# Designing an antibody Fv against a Tistrella ArsR family regulator

The target was an ArsR family transcriptional regulator from Tistrella, possibly just one domain of it. The site lay across several strands, a loop and neighboring helical residues, mixing charged, polar and hydrophobic side chains.

Target: MTERDLTDRMDPAAGRRLAILRILIDQDGAANESVIGTNLWALQYRGLASAPDTVRADLDHLRDAGLVRTDWYRGMVMGAEITPRGRLYLRRQVPAVPGVAYPLIGD

Starting Fv: VH: QVQLQQSGAELVRPGTSVKISCKASGYRFANGLTGWVKQRPGHGLEWIGDINPHSGNTNYNEKFKGKATLTADTSSSTAYMQLSSLTSEDSAVYFCATWGVRLDYWGQGTTLTVSS VL: DIQMTQSSSSFSVSLGDRTTITCKASEDISSKVAWFQQKPGNAPRLLISGASRLQTGVPSRFSGSGSGKDYTLSITSLQTEDVATYYCQQEYSPSGTFGGGTKLEIK

The two are predicted to dock like this:
Amino acid sequence: MTERDLTDRMDPAAGRRLAILRILIDQDGAANESVIGTNLWALQYRGLASAPDTVRADLDHLRDAGLVRTDWYRGMVMGAEITPRGRLYLRRQVPAVPGVAYPLIGD
Amino acid sequence: QVQLQQSGAELVRPGTSVKISCKASGYRFANGLTGWVKQRPGHGLEWIGDINPHSGNTNYNEKFKGKATLTADTSSSTAYMQLSSLTSEDSAVYFCATWGVRLDYWGQGTTLTVSS
Amino acid sequence: DIQMTQSSSSFSVSLGDRTTITCKASEDISSKVAWFQQKPGNAPRLLISGASRLQTGVPSRFSGSGSGKDYTLSITSLQTEDVATYYCQQEYSPSGTFGGGTKLEIK
């Protein structure tokens, strides 16, 4: 049983937020909310778990934790960019933060 | 390096349609909005509309609804603007531009001349 | 639509001077303003977003300020390469309305 599986059973938002950081890496460090939602959906975060309001709330959480920066493209779509701290988080080189799952060793 | 390469100049007759292309390279096309701007000689800039290439969702300036149709093809990283029912008022330079994730790059412009 | 008014259509300015260009929105746009520079024969260049955020590669002699409905672009120590037309754009609504432009010329 992975750390993601345990997190999803007790706090599925924490696993989803870690997945957002990985999605940003796959997108060369940055993506808008539509790209993030589509990728979350493909990772089996379905229904409201990949809806725009949920993605926006997750990005706010990650921004407040210093793991991403966010902005609005012409007032219409939210975008995010992973920070240097966010990259270190994925390597387990900064402490775990509340509400974001901590990656497994070797991930 | 980010580049937006627009199709070449067009000389067309009134009442026809034209399709201007904007090919993106140097970034993930789906990560930014692609917008279109009209500039008439001696006039300012007019925002026509934009498209989210990932979702296909569009927003139009009300002034250009029915005139402009925006589409995008993510497989070719190309945005398109079709202008219909052309009149001399449509003669202008048209720019595409990308917005989002700190990208604000513009194409070189496409000159459209509508003459009888 | 939100209207953006640049009250001066042109200025004649001396090299080295400080100049300001103003832009007034028809409603409160919460600092969602971009400023562009355009030289003849070229596409516009983004200088400032969010009313005051200077874009990478733009000289620090450019700055923006304002809130509510009233916004300014300032250029200190004017250089010859700053001769251009400057446009504001509201980033608050999808229509993305531009101001009419302000042309700077050298005396």

All structures and binding outcomes here were computed, and none was checked by experiment. H: and L: mark the binder's heavy and light chains, and unprefixed residues belong to the target. Numbering is sequential along each chain, not an antibody scheme. Each variant was built on and compared with the template, the best design at that point.

## 1. H:p.Leu33Asn

This CDR-H1 change was predicted to destabilize the complex. H:Leu33 had rested against Tyr73 and Val77, whereas the variant could not be placed reliably. A polar amide was probably a poor partner for that hydrophobic patch.

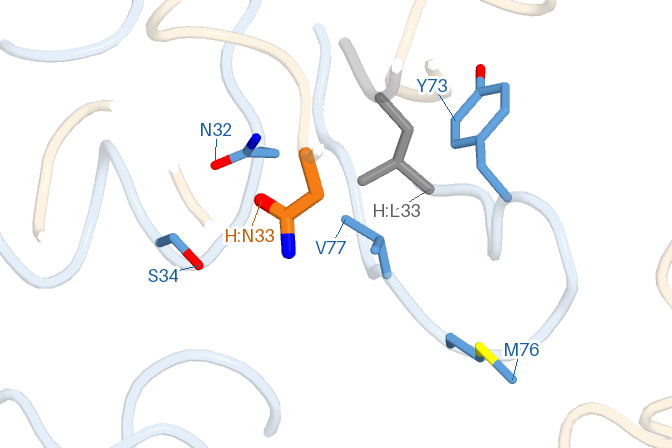
H:p.Leu33Asn near Tyr73, Met76 and Val77, with the old side chain gray, the new one orange and target residues blue. Here and below, any dashes link polar atoms that lie close in one sampled model; the text follows the consensus of the predictions, so the two can differ.

## 2. H:p.Gly32Pro, H:p.Gly100Tyr, L:p.Ser93Thr and L:p.Pro94Leu

Together, these changes in CDR-H1, CDR-H3 and CDR-L3 were computed to be unfavorable. H:Gly32 had grazed Asn32, H:Gly100 Tyr73 and L:Ser93 Arg74, while L:Pro94 lay against Met76. No dependable binding geometry emerged. Replacing glycines can strain or crowd loops, but no single change could be blamed.

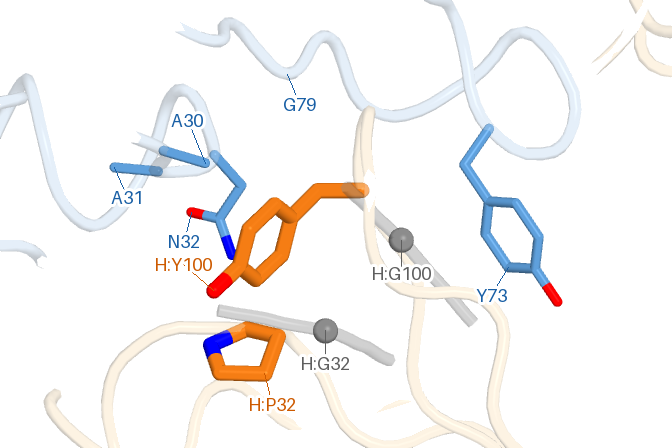
H:p.Gly100Tyr and H:p.Gly32Pro with Ala30, Ala31, Asn32, Tyr73 and Gly79.

## 3. H:p.Val101Leu

The calculation was essentially indifferent to this CDR-H3 change, so the template stayed. Valine had contacted Ala30 and Ala31, and the longer leucine reached Gly79, Ala80 and Glu81 instead. It apparently traded one surface for a comparable one.

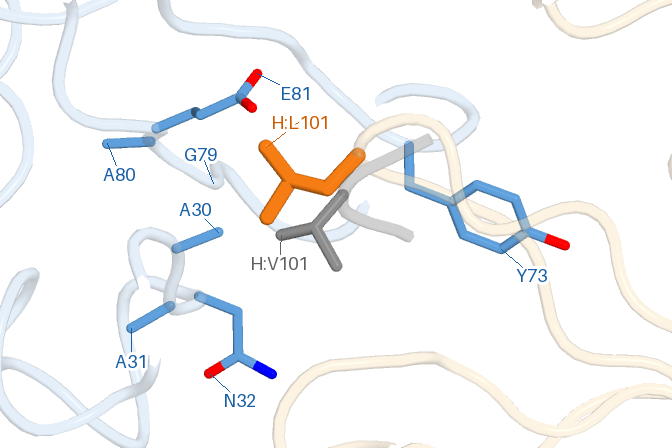
H:p.Val101Leu among Ala30, Ala31, Gly79, Ala80 and Glu81.

## 4. H:p.Asn31Trp

Tryptophan at this CDR-H1 position was disfavored by the calculation. H:Asn31 had hydrogen-bonded to the Ala30 backbone and nestled against Ala31. The variant's placement was uncertain, plausibly because a bulky indole could not reproduce the amide's close fit.

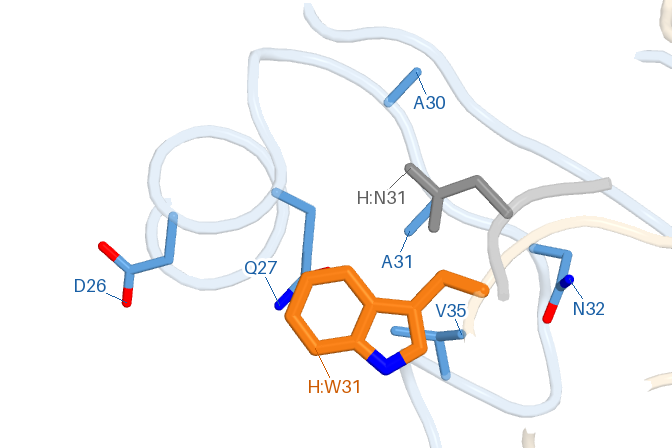
H:p.Asn31Trp, overlaid on the earlier design's pose, near Gln27, Ala30, Ala31 and Asn32.

## 5. H:p.Ala30Ile

This change, also in CDR-H1, was predicted to destabilize the complex. H:Ala30 had used its backbone to hydrogen-bond with Asn32, and the isoleucine version found no convincing orientation. A branched side chain may have hindered that close approach.

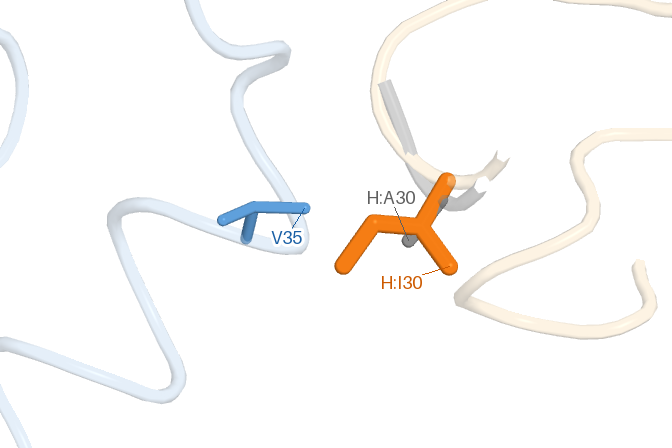
H:p.Ala30Ile beside Val35.

## 6. H:p.Asn52Asp, H:p.Leu103Arg, L:p.Lys32Arg and L:p.Glu91Thr

The combination was computed to be favorable and became the template. In CDR-H2, H:Asn52 had hydrogen-bonded to Ser34, and aspartate engaged both Ser34 and Asn32, as suits a carboxylate facing hydrogen-bond donors. In CDR-L3, position 91 exchanged a backbone hydrogen bond with Gly75 for packing against Arg74.

Position 32 in CDR-L1 shifted its glancing contact from Trp72 to Gly75, and position 103 in CDR-H3 made no lasting contact either way. H:His54 lost its bond to the Ser34 backbone. The gain could be credited only to the whole set.

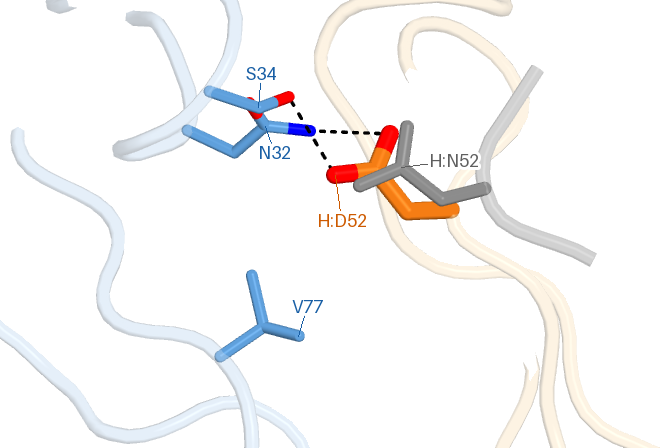
H:p.Asn52Asp with Asn32, Ser34 and Val77.

## 7. H:p.Asn31Trp

On the updated template, this change was predicted to destabilize the complex severely. Besides its Ala30 and Ala31 contacts, H:Asn31 now formed a main-chain hydrogen bond with Asn32. Tryptophan again left the binding mode unresolved, and the larger penalty may have reflected a more developed network to disrupt.

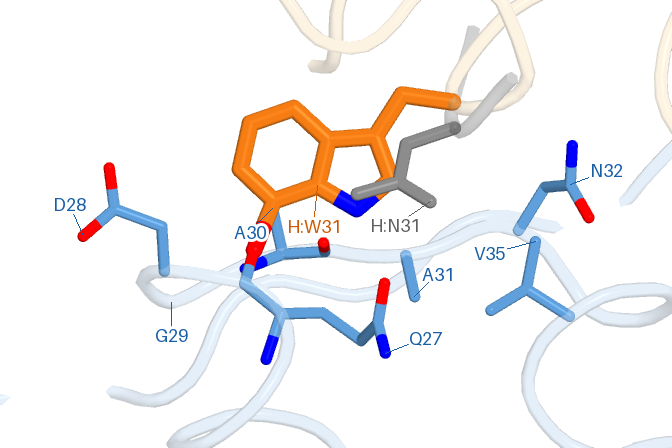
H:p.Asn31Trp near Gln27, Ala30, Ala31, Asn32 and Val35.

## 8. H:p.Gly32Asp

The calculation disfavored this CDR-H1 change. Glycine's backbone had hydrogen-bonded to Asn32, which aspartate only brushed. H:Val101 also lost its backbone bond and packing with Tyr73, and L:Arg53 came close to the similarly charged Arg69. Adding a side chain seemed to shift the fit well beyond its own loop.

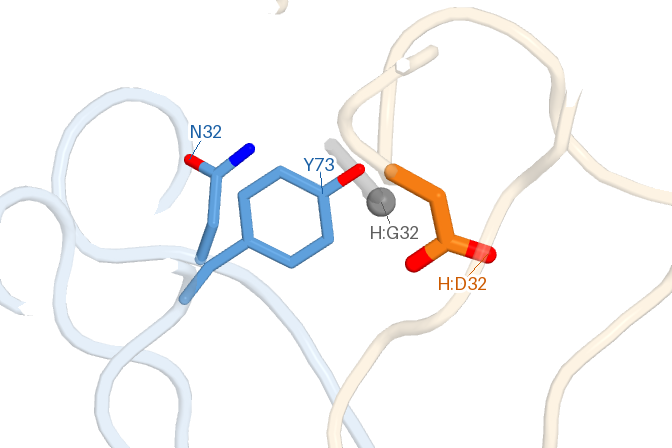
H:p.Gly32Asp with Asn32 and Tyr73.

## 9. L:p.Gly96Ser

Serine at this CDR-L3 position was computed to be unfavorable. Both residues merely skimmed Arg74. Elsewhere, H:Asn31 gained packing with Ala30 and H:Val101 with Thr70, but H:Val101 lost its hydrogen bond and packing with Tyr73. That indirect loss was a plausible cause.

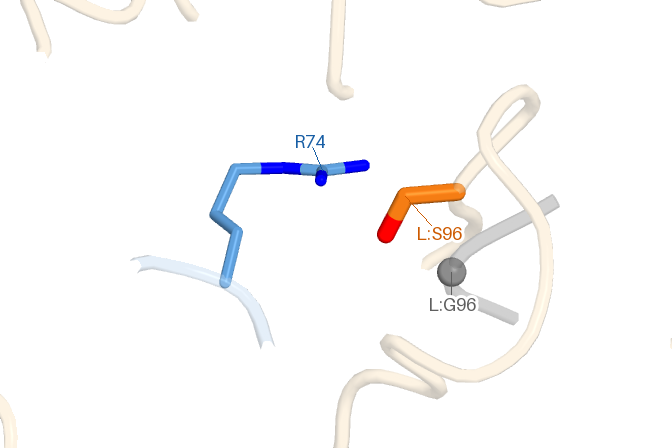
L:p.Gly96Ser beside Arg74.

## 10. H:p.Leu33Gly

Removing this CDR-H1 side chain was predicted to destabilize the complex. Leucine had covered Tyr73, Arg74 and Val77, while glycine kept no persistent contact. Taken with the asparagine result, this suggested a need for hydrophobic bulk here.

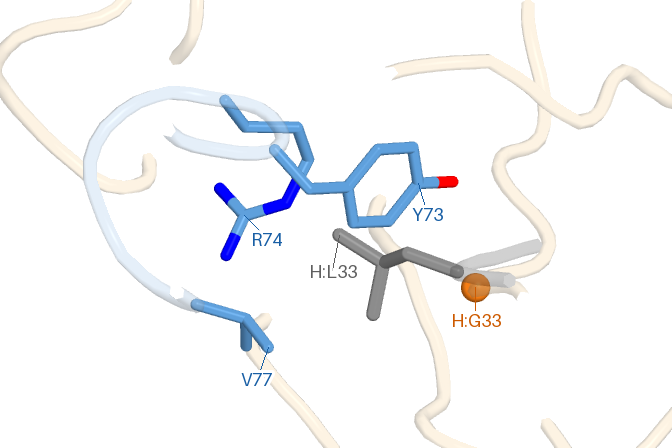
H:p.Leu33Gly with Tyr73, Arg74 and Val77.

## 11. H:p.Asn31Asp

This CDR-H1 change was strongly disfavored by the calculation. Asparagine had tied into Ala30, Ala31 and Asn32, but aspartate yielded no trustworthy model of the complex. It is nearly the same size, yet is charged and lacks the side-chain donor suited to a backbone carbonyl. With the tryptophan results, this implied that both shape and amide chemistry mattered.

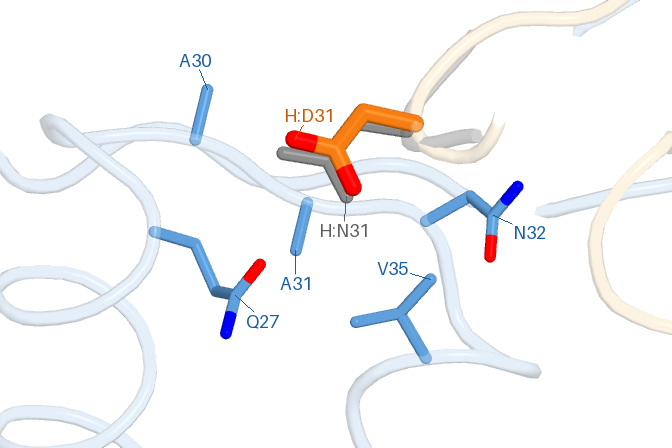
H:p.Asn31Asp near Gln27, Ala30, Ala31 and Asn32.

## 12. H:p.Thr34Asn

This CDR-H1 change was predicted to stabilize the complex substantially and was carried forward. Neither residue made steady contact with the target. H:Asn31 gained packing against Ala30, while H:Arg102 moved near Arg69, a potentially repulsive pairing. These contacts did not explain so large a gain, although a better-positioned CDR-H1 was one possibility.

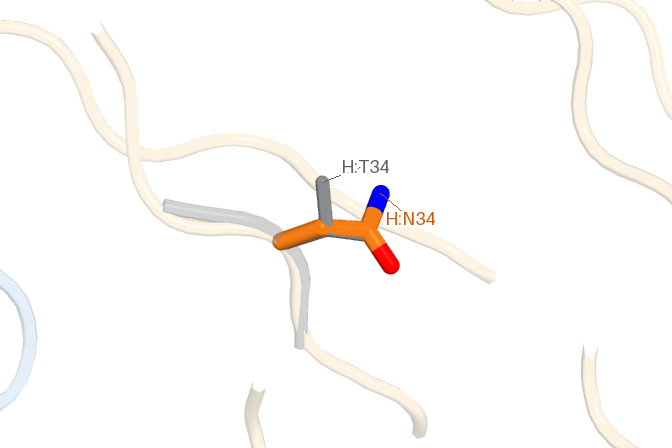
H:p.Thr34Asn, with no target residue near enough to be drawn.

## 13. H:p.Ser55His

Histidine at this CDR-H2 position was computed to be unfavorable. Serine had only just reached Ser34, and histidine pressed against it. The extra contact did not account for the result, though the ring might have crowded a residue already engaged by H:Asp52.

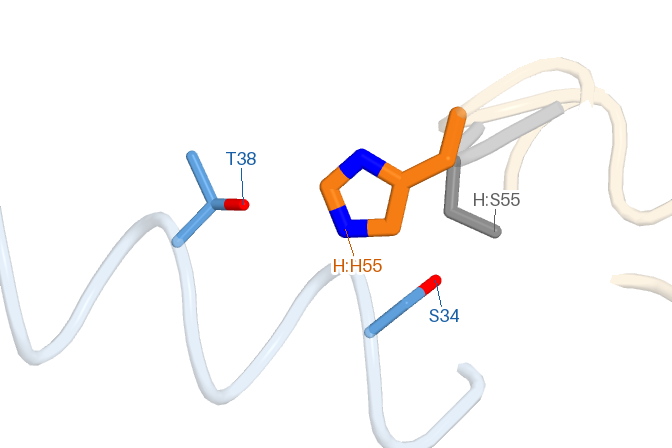
H:p.Ser55His with Ser34 and Thr38.

## 14. L:p.Ser49Asn

The calculation favored this framework change, and it joined the template. Serine had scarcely contacted Asp71, whereas the longer asparagine hydrogen-bonded to Asp71 and the Trp72 backbone. H:Arg102 gained a backbone bond to Asp71 while giving up its packing and salt bridge with Glu81. The new bonds along this strand apparently outweighed that loss.

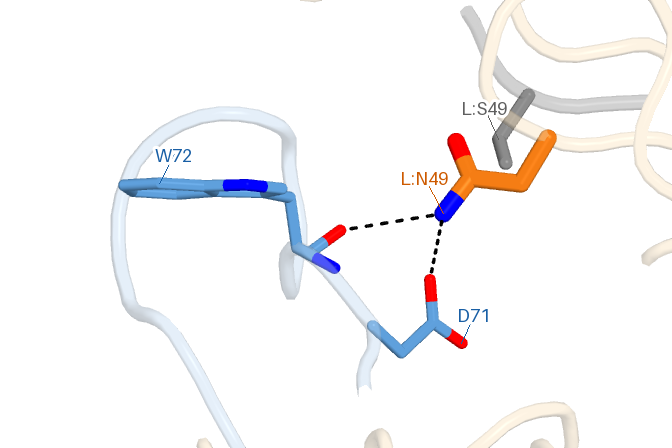
L:p.Ser49Asn with Asp71 and Trp72.

## 15. H:p.Gly32His

This CDR-H1 change was predicted to destabilize the complex. Histidine leaned on Ala30 in place of glycine's backbone bond to Asn32. H:Asn31 gained a backbone bond to Asn32 and contact with Val35, and H:Val101 reached Thr70. However, H:Ala30 lost its Asn32 bond, and H:Leu33 and H:Trp99 both came off Arg74. As with aspartate, a side chain here seemed to displace its neighbors.

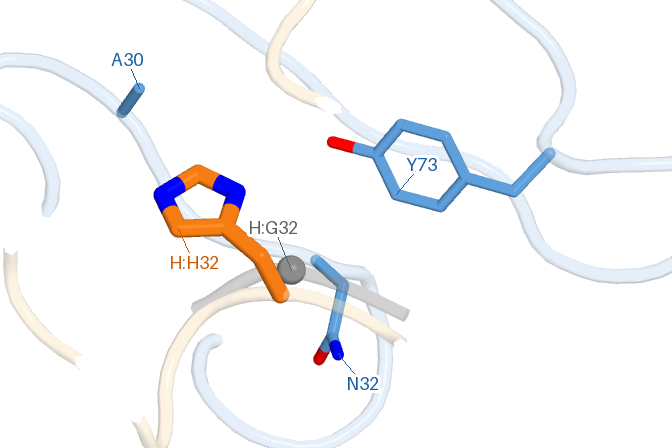
H:p.Gly32His with Ala30, Asn32 and Tyr73.

## 16. H:p.Asp52Tyr

Tyrosine at this CDR-H2 position was computed to be highly unfavorable. The aspartate had bridged Asn32 and Ser34, and without it the Fv could not be positioned with confidence. Since asparagine had also bonded to Ser34, the spot probably suited a short polar residue better than a large ring.

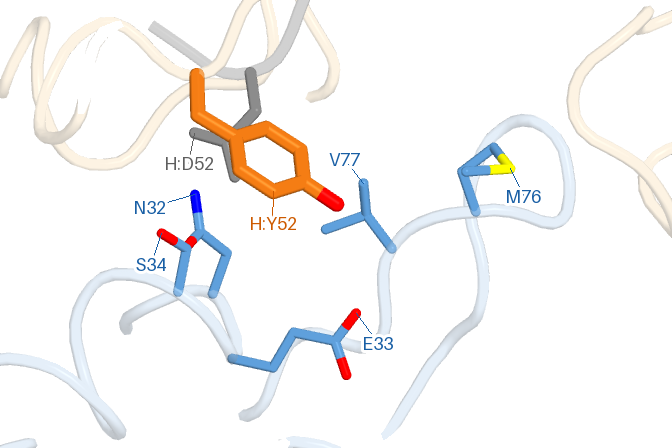
H:p.Asp52Tyr near Asn32, Glu33, Ser34, Met76 and Val77.

## The resulting design

The best design was variant 14, carrying H:p.Thr34Asn, H:p.Asn52Asp, H:p.Leu103Arg, L:p.Lys32Arg, L:p.Ser49Asn and L:p.Glu91Thr. Its interface was modelled with confidence, and the calculation favored it far above the starting Fv.

Final Fv: VH: QVQLQQSGAELVRPGTSVKISCKASGYRFANGLNGWVKQRPGHGLEWIGDIDPHSGNTNYNEKFKGKATLTADTSSSTAYMQLSSLTSEDSAVYFCATWGVRRDYWGQGTTLTVSS VL: DIQMTQSSSSFSVSLGDRTTITCKASEDISSRVAWFQQKPGNAPRLLINGASRLQTGVPSRFSGSGSGKDYTLSITSLQTEDVATYYCQQTYSPSGTFGGGTKLEIK

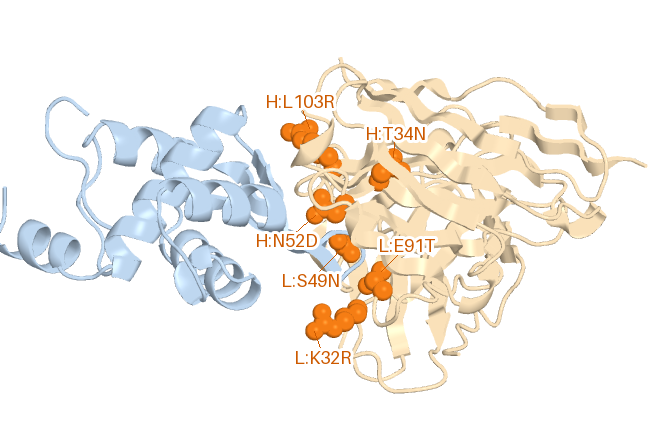
The whole final complex, with the target pale blue, the binder pale orange and side chains differing from the start as orange spheres.

## What the predictions favored at this site

The predictions favored a compact CDR-H1 against the target's Ala30 to Asn32 stretch: small H:Ala30, the neutral amide of H:Asn31, and H:Gly32 with no side chain. Behind them, H:Asn34 gave the largest single-change gain without touching the target. Asn32 and Ser34 suited a short hydrogen-bond acceptor such as H:Asp52.

The Tyr73 to Val77 segment called for hydrophobic cover from H:Leu33, supported in the model by H:Trp99 and by H:Val101, where leucine had been tolerated earlier. Asp71 and the Trp72 backbone favored the amide of L:Asn49. The final model also held salt bridges from H:Arg28 to Asp28, H:Asp50 to Arg74 and L:Arg53 to Asp71, though these binder positions were never varied.

The calculations argued against added bulk at H:30, H:31, H:52 and H:55, a negative charge at H:31, side chains at H:32 or L:96, and a polar or absent side chain at H:33. New contacts generally did not pay when they cost the hold on Asn32, Tyr73 or Arg74.